Changing a nanobody against the flagellar protein FliE

The starting design is a nanobody modelled against a helical surface of FliE, a flagellar hook-basal body protein from Proteinivoraceae. Nothing here is measured: the structures and outcomes all come from computation.

Target sequence: MIERIGANLNLTQRQGTTTNNKGFGYYLQNALKEVNRLEKEADNLTKKLAAGENVDLHDVMIATEKANIALQLTVQVRNKAVEAYNEIMRMQV

Starting nanobody: QVQLQESGGGLVQAGGSLRLSCAASGSISSFYLLTWYRQAPGKQREWVATMLSDGSTFYASSVEGRFTLSRDNAKNTVYLQMNSLKPEDTAVYYCNLFQNFRDYWGQGTQVTVSS

Computed backbone of the complex, before any changes:
């Protein structure tokens, strides 16, 4: 079974009732799913262009840039989580 | 979270110029993609021009050399300078902004080029 990896950032208003890690993991998983979706779209269009199919170059350019922007956002989310984790660990004696 | 407002459309004679604005308000990312599309009555929406997140600009062949994108980061506004306008440029012009996994659309601004 081939699982399609996609990032779908779904911002919920749910406060963490026990830990922030449950809430963060959900947002990171959704972001990664959305990155995968956008990367697959860009890859499909790129393959069609390379095969000489009727695909405009601007569509490939736009899809590729969307995937790049989504990846940059996901990296920033991960980095902020690492910063928050390190701050929590630093506060412990 | 983002609202877009196009402006600057209107009626102009062929050969004239207009400058369209796409002003963004709300939480604007440092990394966004902005694209102008246009749609004439009874026709499919057509790509016009794109500014990538690094500021690089690309244009449809039908407008290259006549249209120019520019950005004012202080105002969160992207401009489309349209010179040497032709009747074929008559359409509703829409801006699209992509950031944070989402596309945002403005309401459109009418451009009418008379001969």
């Amino acid at each position: 079974m081939i699982e399609r990896i996609g990032a779908n950032l779904n911002l919920t208003q749910r406060q963490g009732t026990t830990t922030n890690n449950k809430g963060f993991g959900y947002y990171l998983q959704n972001a990664l799913k959305e990155v995968n979706r956008l990367e697959k779209e860009a890859d499909n269009l790129t393959k069609k262009l390379a095969a000489g199919e009727n695909v405009d170059l601007h569509d490939v350019m736009i899809a590729t840039e969307k995937a790049n922007i989504a990846l940059q956002l996901t990296v920033q989310v991960r980095n902020k989580a690492v910063e928050a984790y390190n701050e929590i660990m630093r506060m412990q004696v | 979270q983002v609202q877009l407002q196009e402006s600057g459309g209107g009626l102009v004679q062929a050969g004239g110029s207009l400058r369209l604005s796409c002003a963004a308000s709300g939480s604007i990312s440092s990394f966004y993609l902005l694209t102008w599309y246009r749609q004439a009555p009874g026709k499919q929406r057509e790509w016009v021009a794109t500014m990538l997140s690094d500021g690089s600009t690309f244009y449809a062949s039908s407008v290259e050399g006549r249209f120019t994108l520019s950005r004012d980061n202080a105002k969160n506004t992207v401009y489309l300078q349209m010179n040497s306008l032709k009747p074929e440029d008559t359409a509703v012009y829409y801006c699209n902004l992509f950031q944070n996994f989402r596309d945002y659309w403005g309401q459109g601004t009418q451009v009418t080029v008379s001969s």

Numbering is sequential along each chain and follows no antibody scheme. In the nanobody's CDR1, Leu33 rests on target Ile62, Glu65 and Lys66. Framework Trp47 meets target His58. In CDR2, Thr50, Leu52 and Phe58 gather around target Met61, while Ser53 hydrogen-bonds to target Glu65. In CDR3, Phe98 lies against target Lys66 and Ile69, Asn100 and Phe101 reach target Leu73, and Asp103 forms a salt bridge with target Lys66.

Each candidate changes the baseline, meaning the best nanobody so far, and is compared with it.

Problem: Is Asn100Glu a predicted gain, a loss or neutral for binding?

Solution: A predicted gain, and Glu100 joins the baseline. This CDR3 residue lies against target Leu73 before and after. Glutamate adds length and a negative charge, but no new contact explains the improvement.

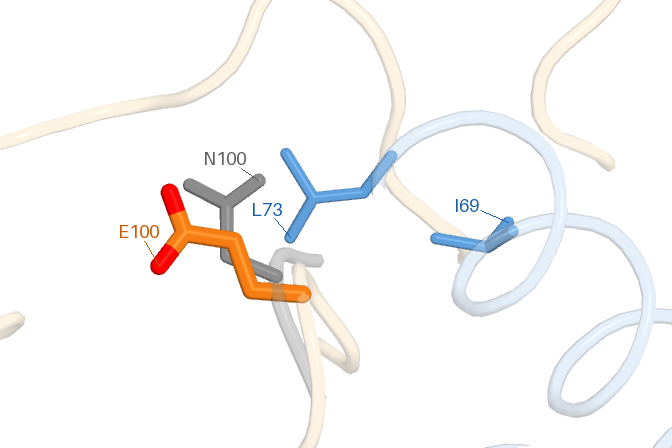
Asn100Glu beside target Ile69 and Leu73, with the old side chain gray, the new one orange and target residues blue. These views use one predicted model apiece and draw its polar contacts as dashes; a bond that most other predictions lack is treated as absent in the text.

Problem: What is Phe98Asp predicted to do to target engagement?

Solution: Probably much weaker engagement. In the baseline, the CDR3 ring sits against target Leu38, Lys66 and Ile69. Aspartate offers a short, charged group to this largely greasy patch, and the model finds no reliable pose.

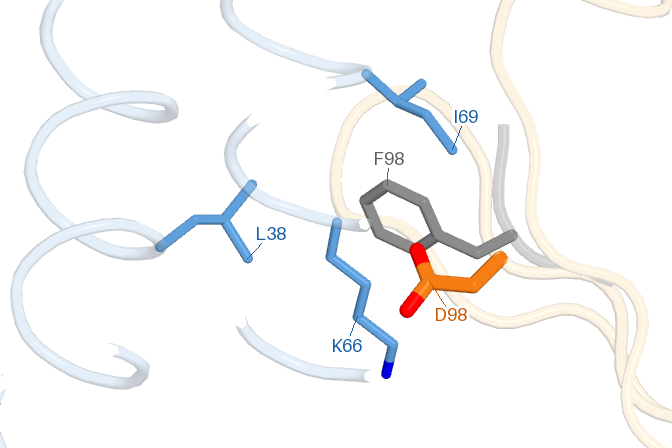
Phe98Asp laid onto the baseline pose, with target Leu38, Lys66 and Ile69.

Problem: Should Phe31Ile be expected to prove beneficial, detrimental or neutral?

Solution: Neutral in the prediction, so Phe31 stays. This CDR1 ring only grazes target Ile69, Gln72 and Gln76. Isoleucine settles against Ile69, a natural hydrophobic partner, without a clear overall advantage.

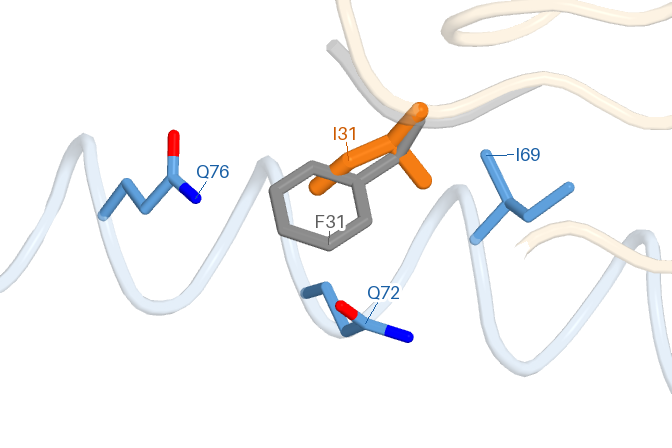
Phe31Ile with target Ile69, Gln72 and Gln76.

Problem: Does the modelled Phe58Glu candidate hold the target as well as before?

Solution: Yes, and it is predicted to hold even better, so Glu58 is carried forward. Both side chains lie against target Met61. An aromatic ring seems unnecessary at this CDR2 position, though the contacts do not reveal why glutamate is favored.

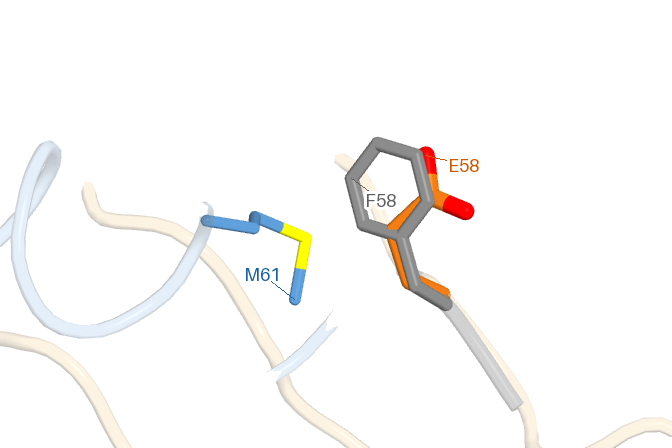
Phe58Glu beside target Met61.

Problem: Is Phe98Leu a computed gain, a loss or neutral for binding?

Solution: A large predicted loss. The ring's fit against target Leu38, Lys66 and Ile69 gives way to an uncertain pose. Leucine is hydrophobic too, which suggests that size or flat shape also matters here.

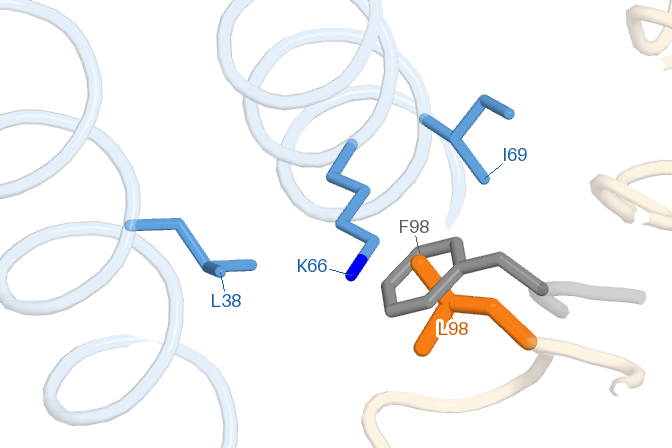
Phe98Leu with target Leu38, Lys66 and Ile69.

Problem: What consequence for engagement is expected from Phe31Asp?

Solution: Probably weaker engagement. Like the ring, aspartate only brushes target Ile69 and Gln76, along with Gln72, but the nanobody's Ser53 loses its backbone hydrogen bond to target Glu65. A charge may suit the neighborhood of Ile69 less well than a nonpolar side chain.

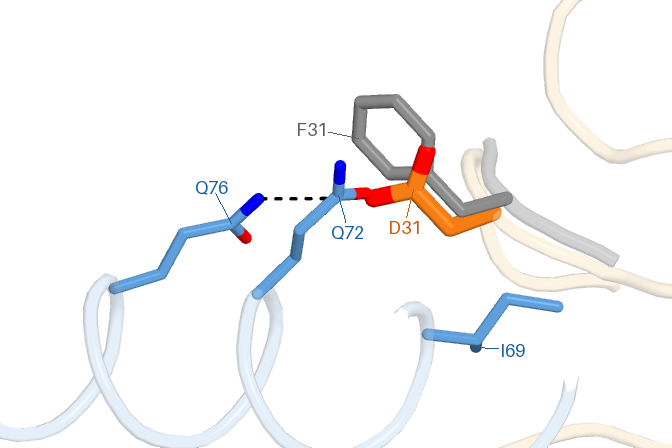
Phe31Asp with target Ile69, Gln72 and Gln76.

Problem: Which prediction fits Asp103Tyr: beneficial, detrimental or neutral?

Solution: Strongly detrimental in the model. Asp103 in CDR3 pairs with the positive charge of target Lys66. Tyrosine is bulky and uncharged, and no dependable pose emerges, suggesting that the salt bridge helps locate the loop.

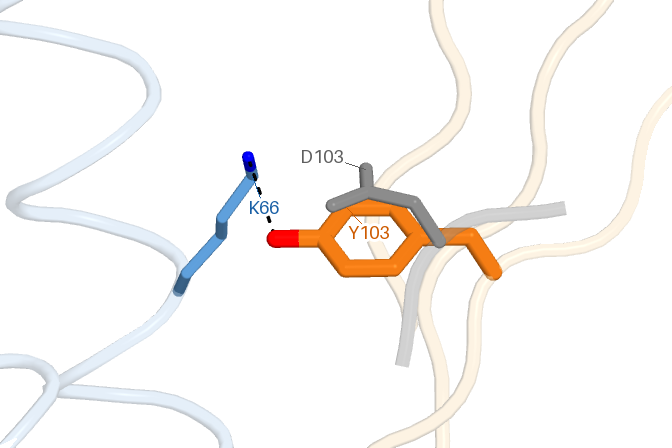
Asp103Tyr beside target Lys66.

Problem: Is the Ser53Ile candidate expected to keep its hold on the target?

Solution: It is predicted to hold less well. Isoleucine retains the backbone hydrogen bond to target Glu65 and the contact with Ile69, but lacks serine's hydroxyl, so the side-chain bond to Glu65 disappears, a likely cause. The nanobody's Leu33 also leaves target Lys66, while its Trp47 picks up target Met61.

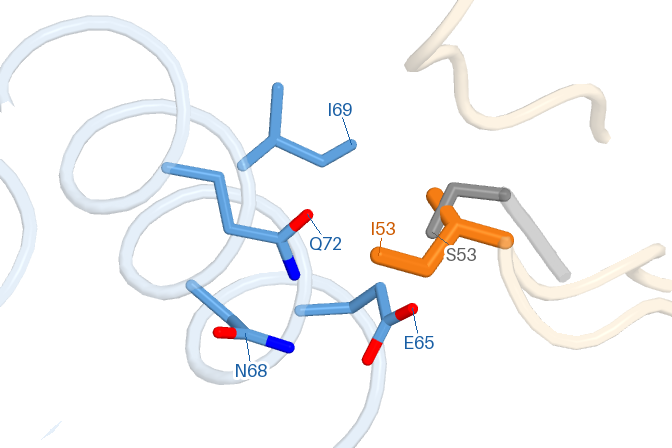
Ser53Ile with target Glu65, Asn68, Ile69 and Gln72.

Problem: Does Phe98Ala count as a predicted gain, a loss or neutral?

Solution: A large loss in predicted binding, with no trustworthy pose. A methyl group presumably cannot fill the space the ring occupies among target Leu38, Lys66 and Ile69.

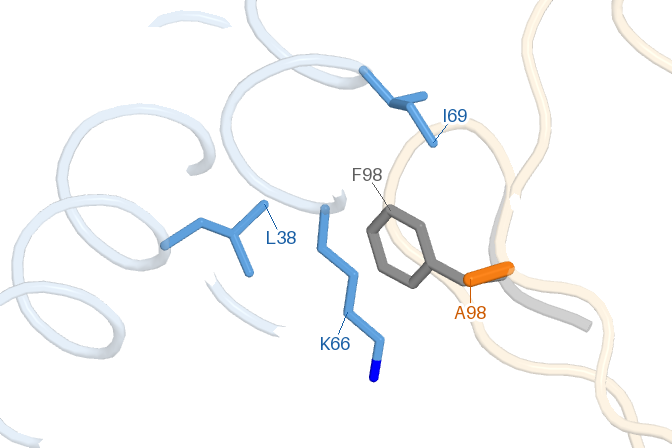
Phe98Ala with target Leu38, Lys66 and Ile69.

Problem: What is the predicted effect of Ser53Gln+Phe101Met on engagement?

Solution: Probably far weaker engagement. The longer Gln53 stays on target Ile69 but trades serine's hydrogen bonds to Glu65 for a bond to Gln72. Met101 keeps the ring's partners, target Ala31, Glu34, Ala70 and Leu73. Elsewhere, the nanobody's Glu100 leaves target Leu73 and its Phe31 gains target Gln76. Losing Glu65 is a plausible cause, but the two changes cannot be separated.

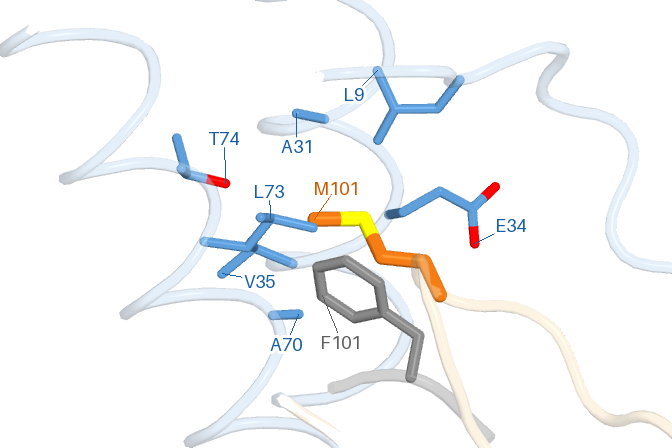
The Phe101Met change, with target residues including Ala31, Glu34, Ala70 and Leu73.

Problem: Is Thr35Ile likely to be beneficial, detrimental or neutral?

Solution: Detrimental, the model predicts. Threonine at the end of CDR1 hardly reaches target Ile62, whereas isoleucine rests on it. However, the nanobody's Leu33 loses Ile62 and its Thr50 loses target Met61, although Phe31 gains target Gln76. The added bulk may displace its neighbors.

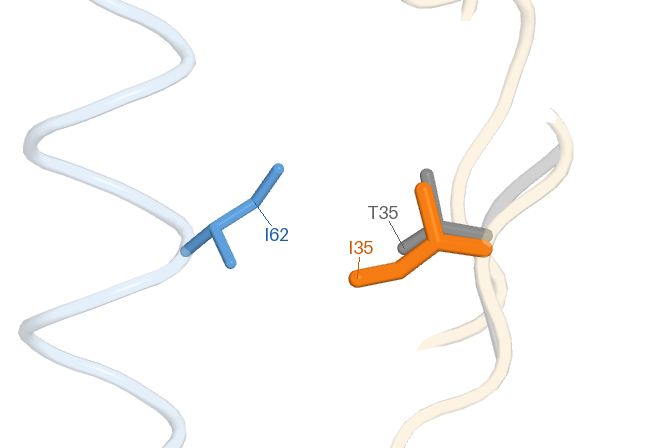
Thr35Ile beside target Ile62.

Problem: Does the modelled Phe98Arg candidate hold on as well as the baseline?

Solution: No, its predicted hold is far poorer, and its placement is unreliable. Arginine is large, but it replaces the ring on target Leu38, Lys66 and Ile69 with a flexible chain whose positive charge may be unwelcome near the lysine.

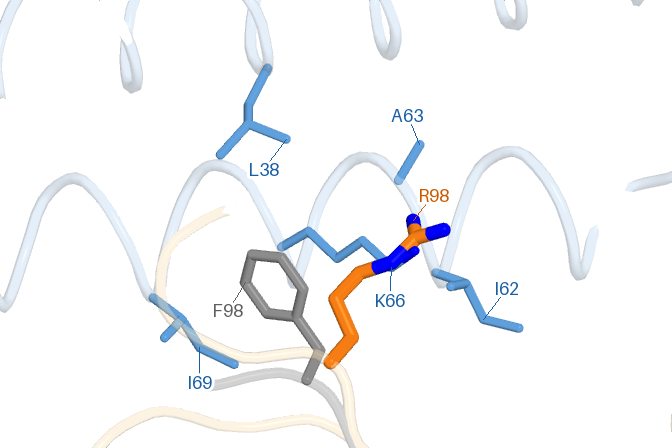
Phe98Arg laid onto the baseline pose, with target Leu38, Ile62, Ala63, Lys66 and Ile69.

Problem: Is Leu52Arg a gain, a loss or neutral for computed binding?

Solution: A predicted loss. Leucine lies against target Met61 and Glu65; arginine instead forms a salt bridge with Glu65, and the pose moves. The nanobody's Phe31 gains target Leu73 and Gln76, but Leu33 loses target Lys66, Thr50 loses target Met61, and Ser53 loses its backbone bond to Glu65. The charge pair apparently does not repay the disruption.

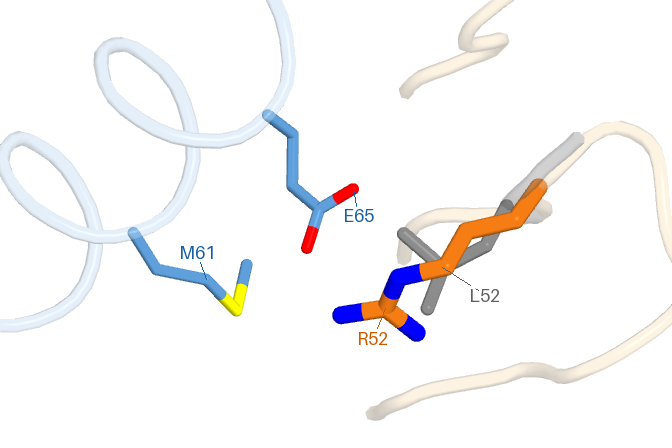
Leu52Arg with target Met61 and Glu65, the old binder laid onto the new pose.

Problem: What is Phe31Val+Leu52Tyr expected to do to engagement?

Solution: Probably stronger engagement, and both changes enter the baseline. Val31 sits against target Ile69, which phenylalanine only skimmed. Tyr52 keeps leucine's partners, target Met61 and Glu65, and offers them a broad ring, while the nanobody's Thr50 and Glu58 no longer rest on Met61. Either change, or the pairing, could be responsible.

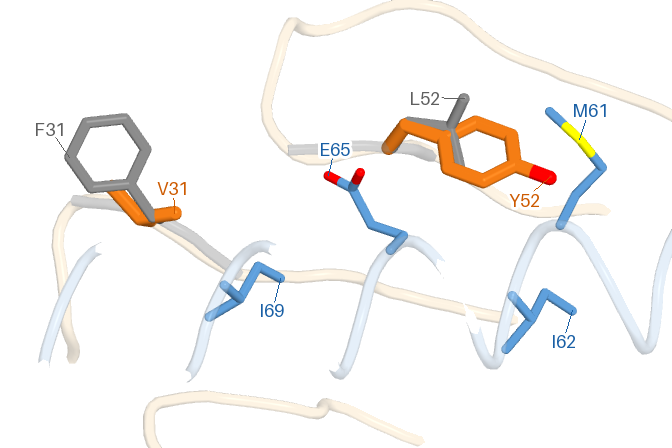
Leu52Tyr and Phe31Val with target Met61, Ile62, Glu65 and Ile69, the old binder laid onto the new pose.

Problem: Is Ser27Gln predicted to be beneficial, detrimental or neutral?

Solution: Neutral in the model, so Ser27 stays. The pose moves, but neither polar side chain makes lasting contact with the target from this CDR1 position.

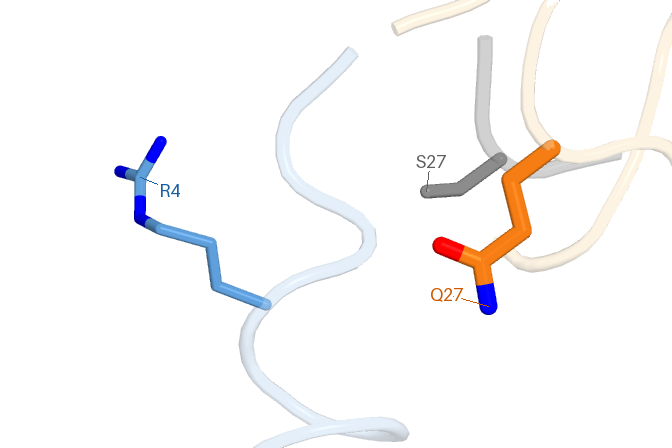
Ser27Gln with target Arg4.

Problem: Should the Ser29Trp+Ser30Ala candidate hold on as well as before?

Solution: No, it is predicted to hold less well. Neither CDR1 serine touches the target consistently. Trp29 merely brushes target Met1 and Ile2, and Ala30 finds no stable partner. These contacts neither explain the decline nor single out one change.

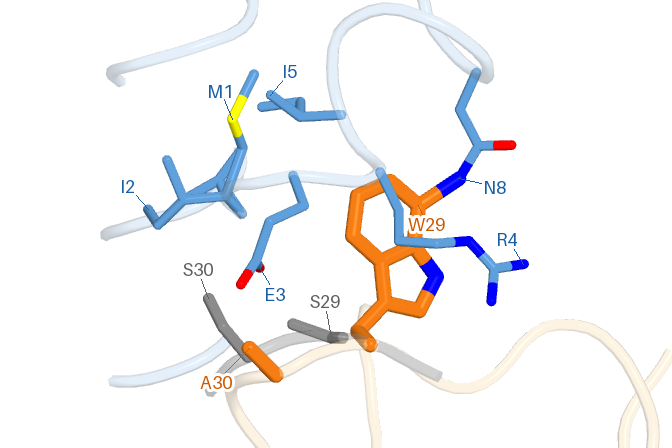
Ser29Trp+Ser30Ala with the target's N-terminal residues, including Met1 and Ile2.

Problem: Is Glu58Phe+Glu100Asn a predicted gain, a loss or neutral?

Solution: A large predicted loss. With these starting residues restored, position 58 loses its light touch on target Met61, and position 100 only grazes target Leu73. The pose moves: the nanobody's Leu33 leaves target Lys66, Tyr52 leaves target Met61, and Ser53 loses its backbone bond to target Glu65. This agrees with the earlier gain from each glutamate, though their shares here are unknown.

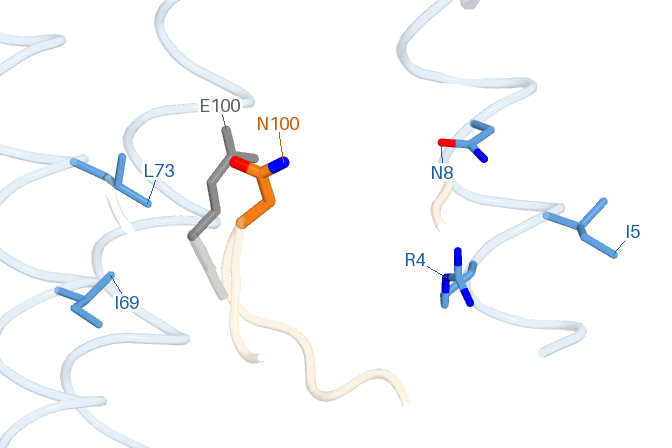
The Glu100Asn change, with target Arg4, Ile5, Asn8, Ile69 and Leu73.

Problem: What does the model predict for engagement after Ser27Gly?

Solution: Probably weaker engagement. Neither residue has a steady target partner, yet the nanobody's Tyr52 loses target Met61 and its Ser53 loses its hydrogen bonds to target Glu65. Since glutamine is tolerated here, glycine's flexibility may unsettle the loops indirectly.

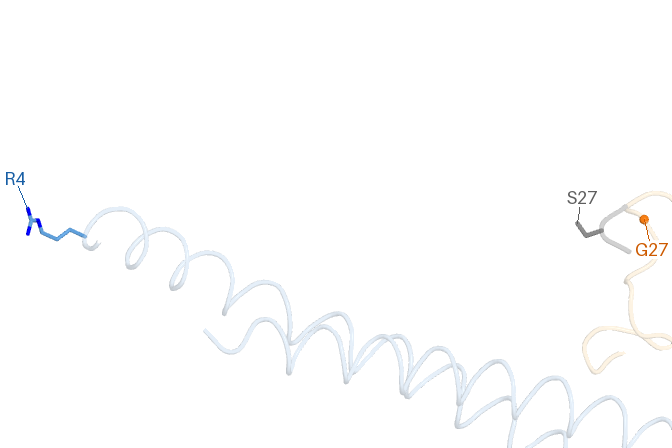
Ser27Gly with target Arg4.

Problem: Which label is expected for Leu33Tyr: beneficial, detrimental or neutral?

Solution: Strongly detrimental in the prediction. Leucine fits against target Glu65 and Lys66, and with tyrosine the model cannot place the nanobody with confidence. The larger, rigid ring may crowd this spot.

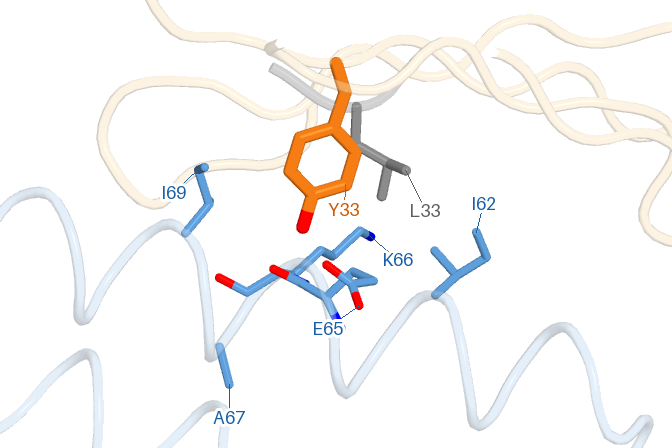
Leu33Tyr with target Ile62, Glu65, Lys66, Ala67 and Ile69.

The best design overall carries Phe31Val+Leu52Tyr+Phe58Glu+Asn100Glu. It is predicted to do far better than the starting nanobody, with moderate confidence in the modelled interface.

Final nanobody: QVQLQESGGGLVQAGGSLRLSCAASGSISSVYLLTWYRQAPGKQREWVATMYSDGSTEYASSVEGRFTLSRDNAKNTVYLQMNSLKPEDTAVYYCNLFQEFRDYWGQGTQVTVSS

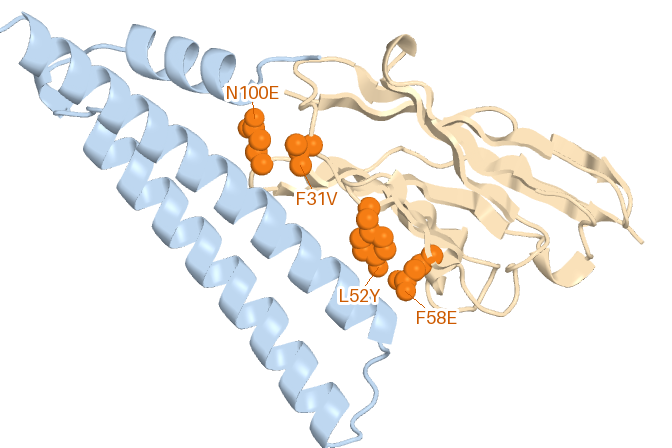
The final complex, with the target pale blue, the nanobody pale orange and side chains that differ from the start as orange spheres.

For this target, the predictions favor a binder that covers the helical stretch from Met61 to Leu73 and pairs with its charged Glu65 and Lys66. They favor phenylalanine at binder position 98 against target Leu38, Lys66 and Ile69, aspartate at 103 for the salt bridge to Lys66, a compact leucine at 33, and serine at 53 to hydrogen-bond with Glu65. Binder Phe101 covers target Ala31, Glu34, Ala70 and Leu73 and makes a backbone hydrogen bond to Arg37, while binder Trp47 rests on target His58, though neither is tested alone.

Around this core, the predictions prefer glutamate at binder positions 58 and 100, for reasons the contacts leave open, and the pairing of Val31 on target Ile69 with Tyr52 on target Met61 and Glu65. They argue against smaller or charged replacements for Phe98, tyrosine at 33 or 103, isoleucine at 35 or 53, aspartate at 31, arginine at 52 and glycine at 27. A new contact, even a salt bridge, is not favored when it costs the packing and hydrogen bonds around it.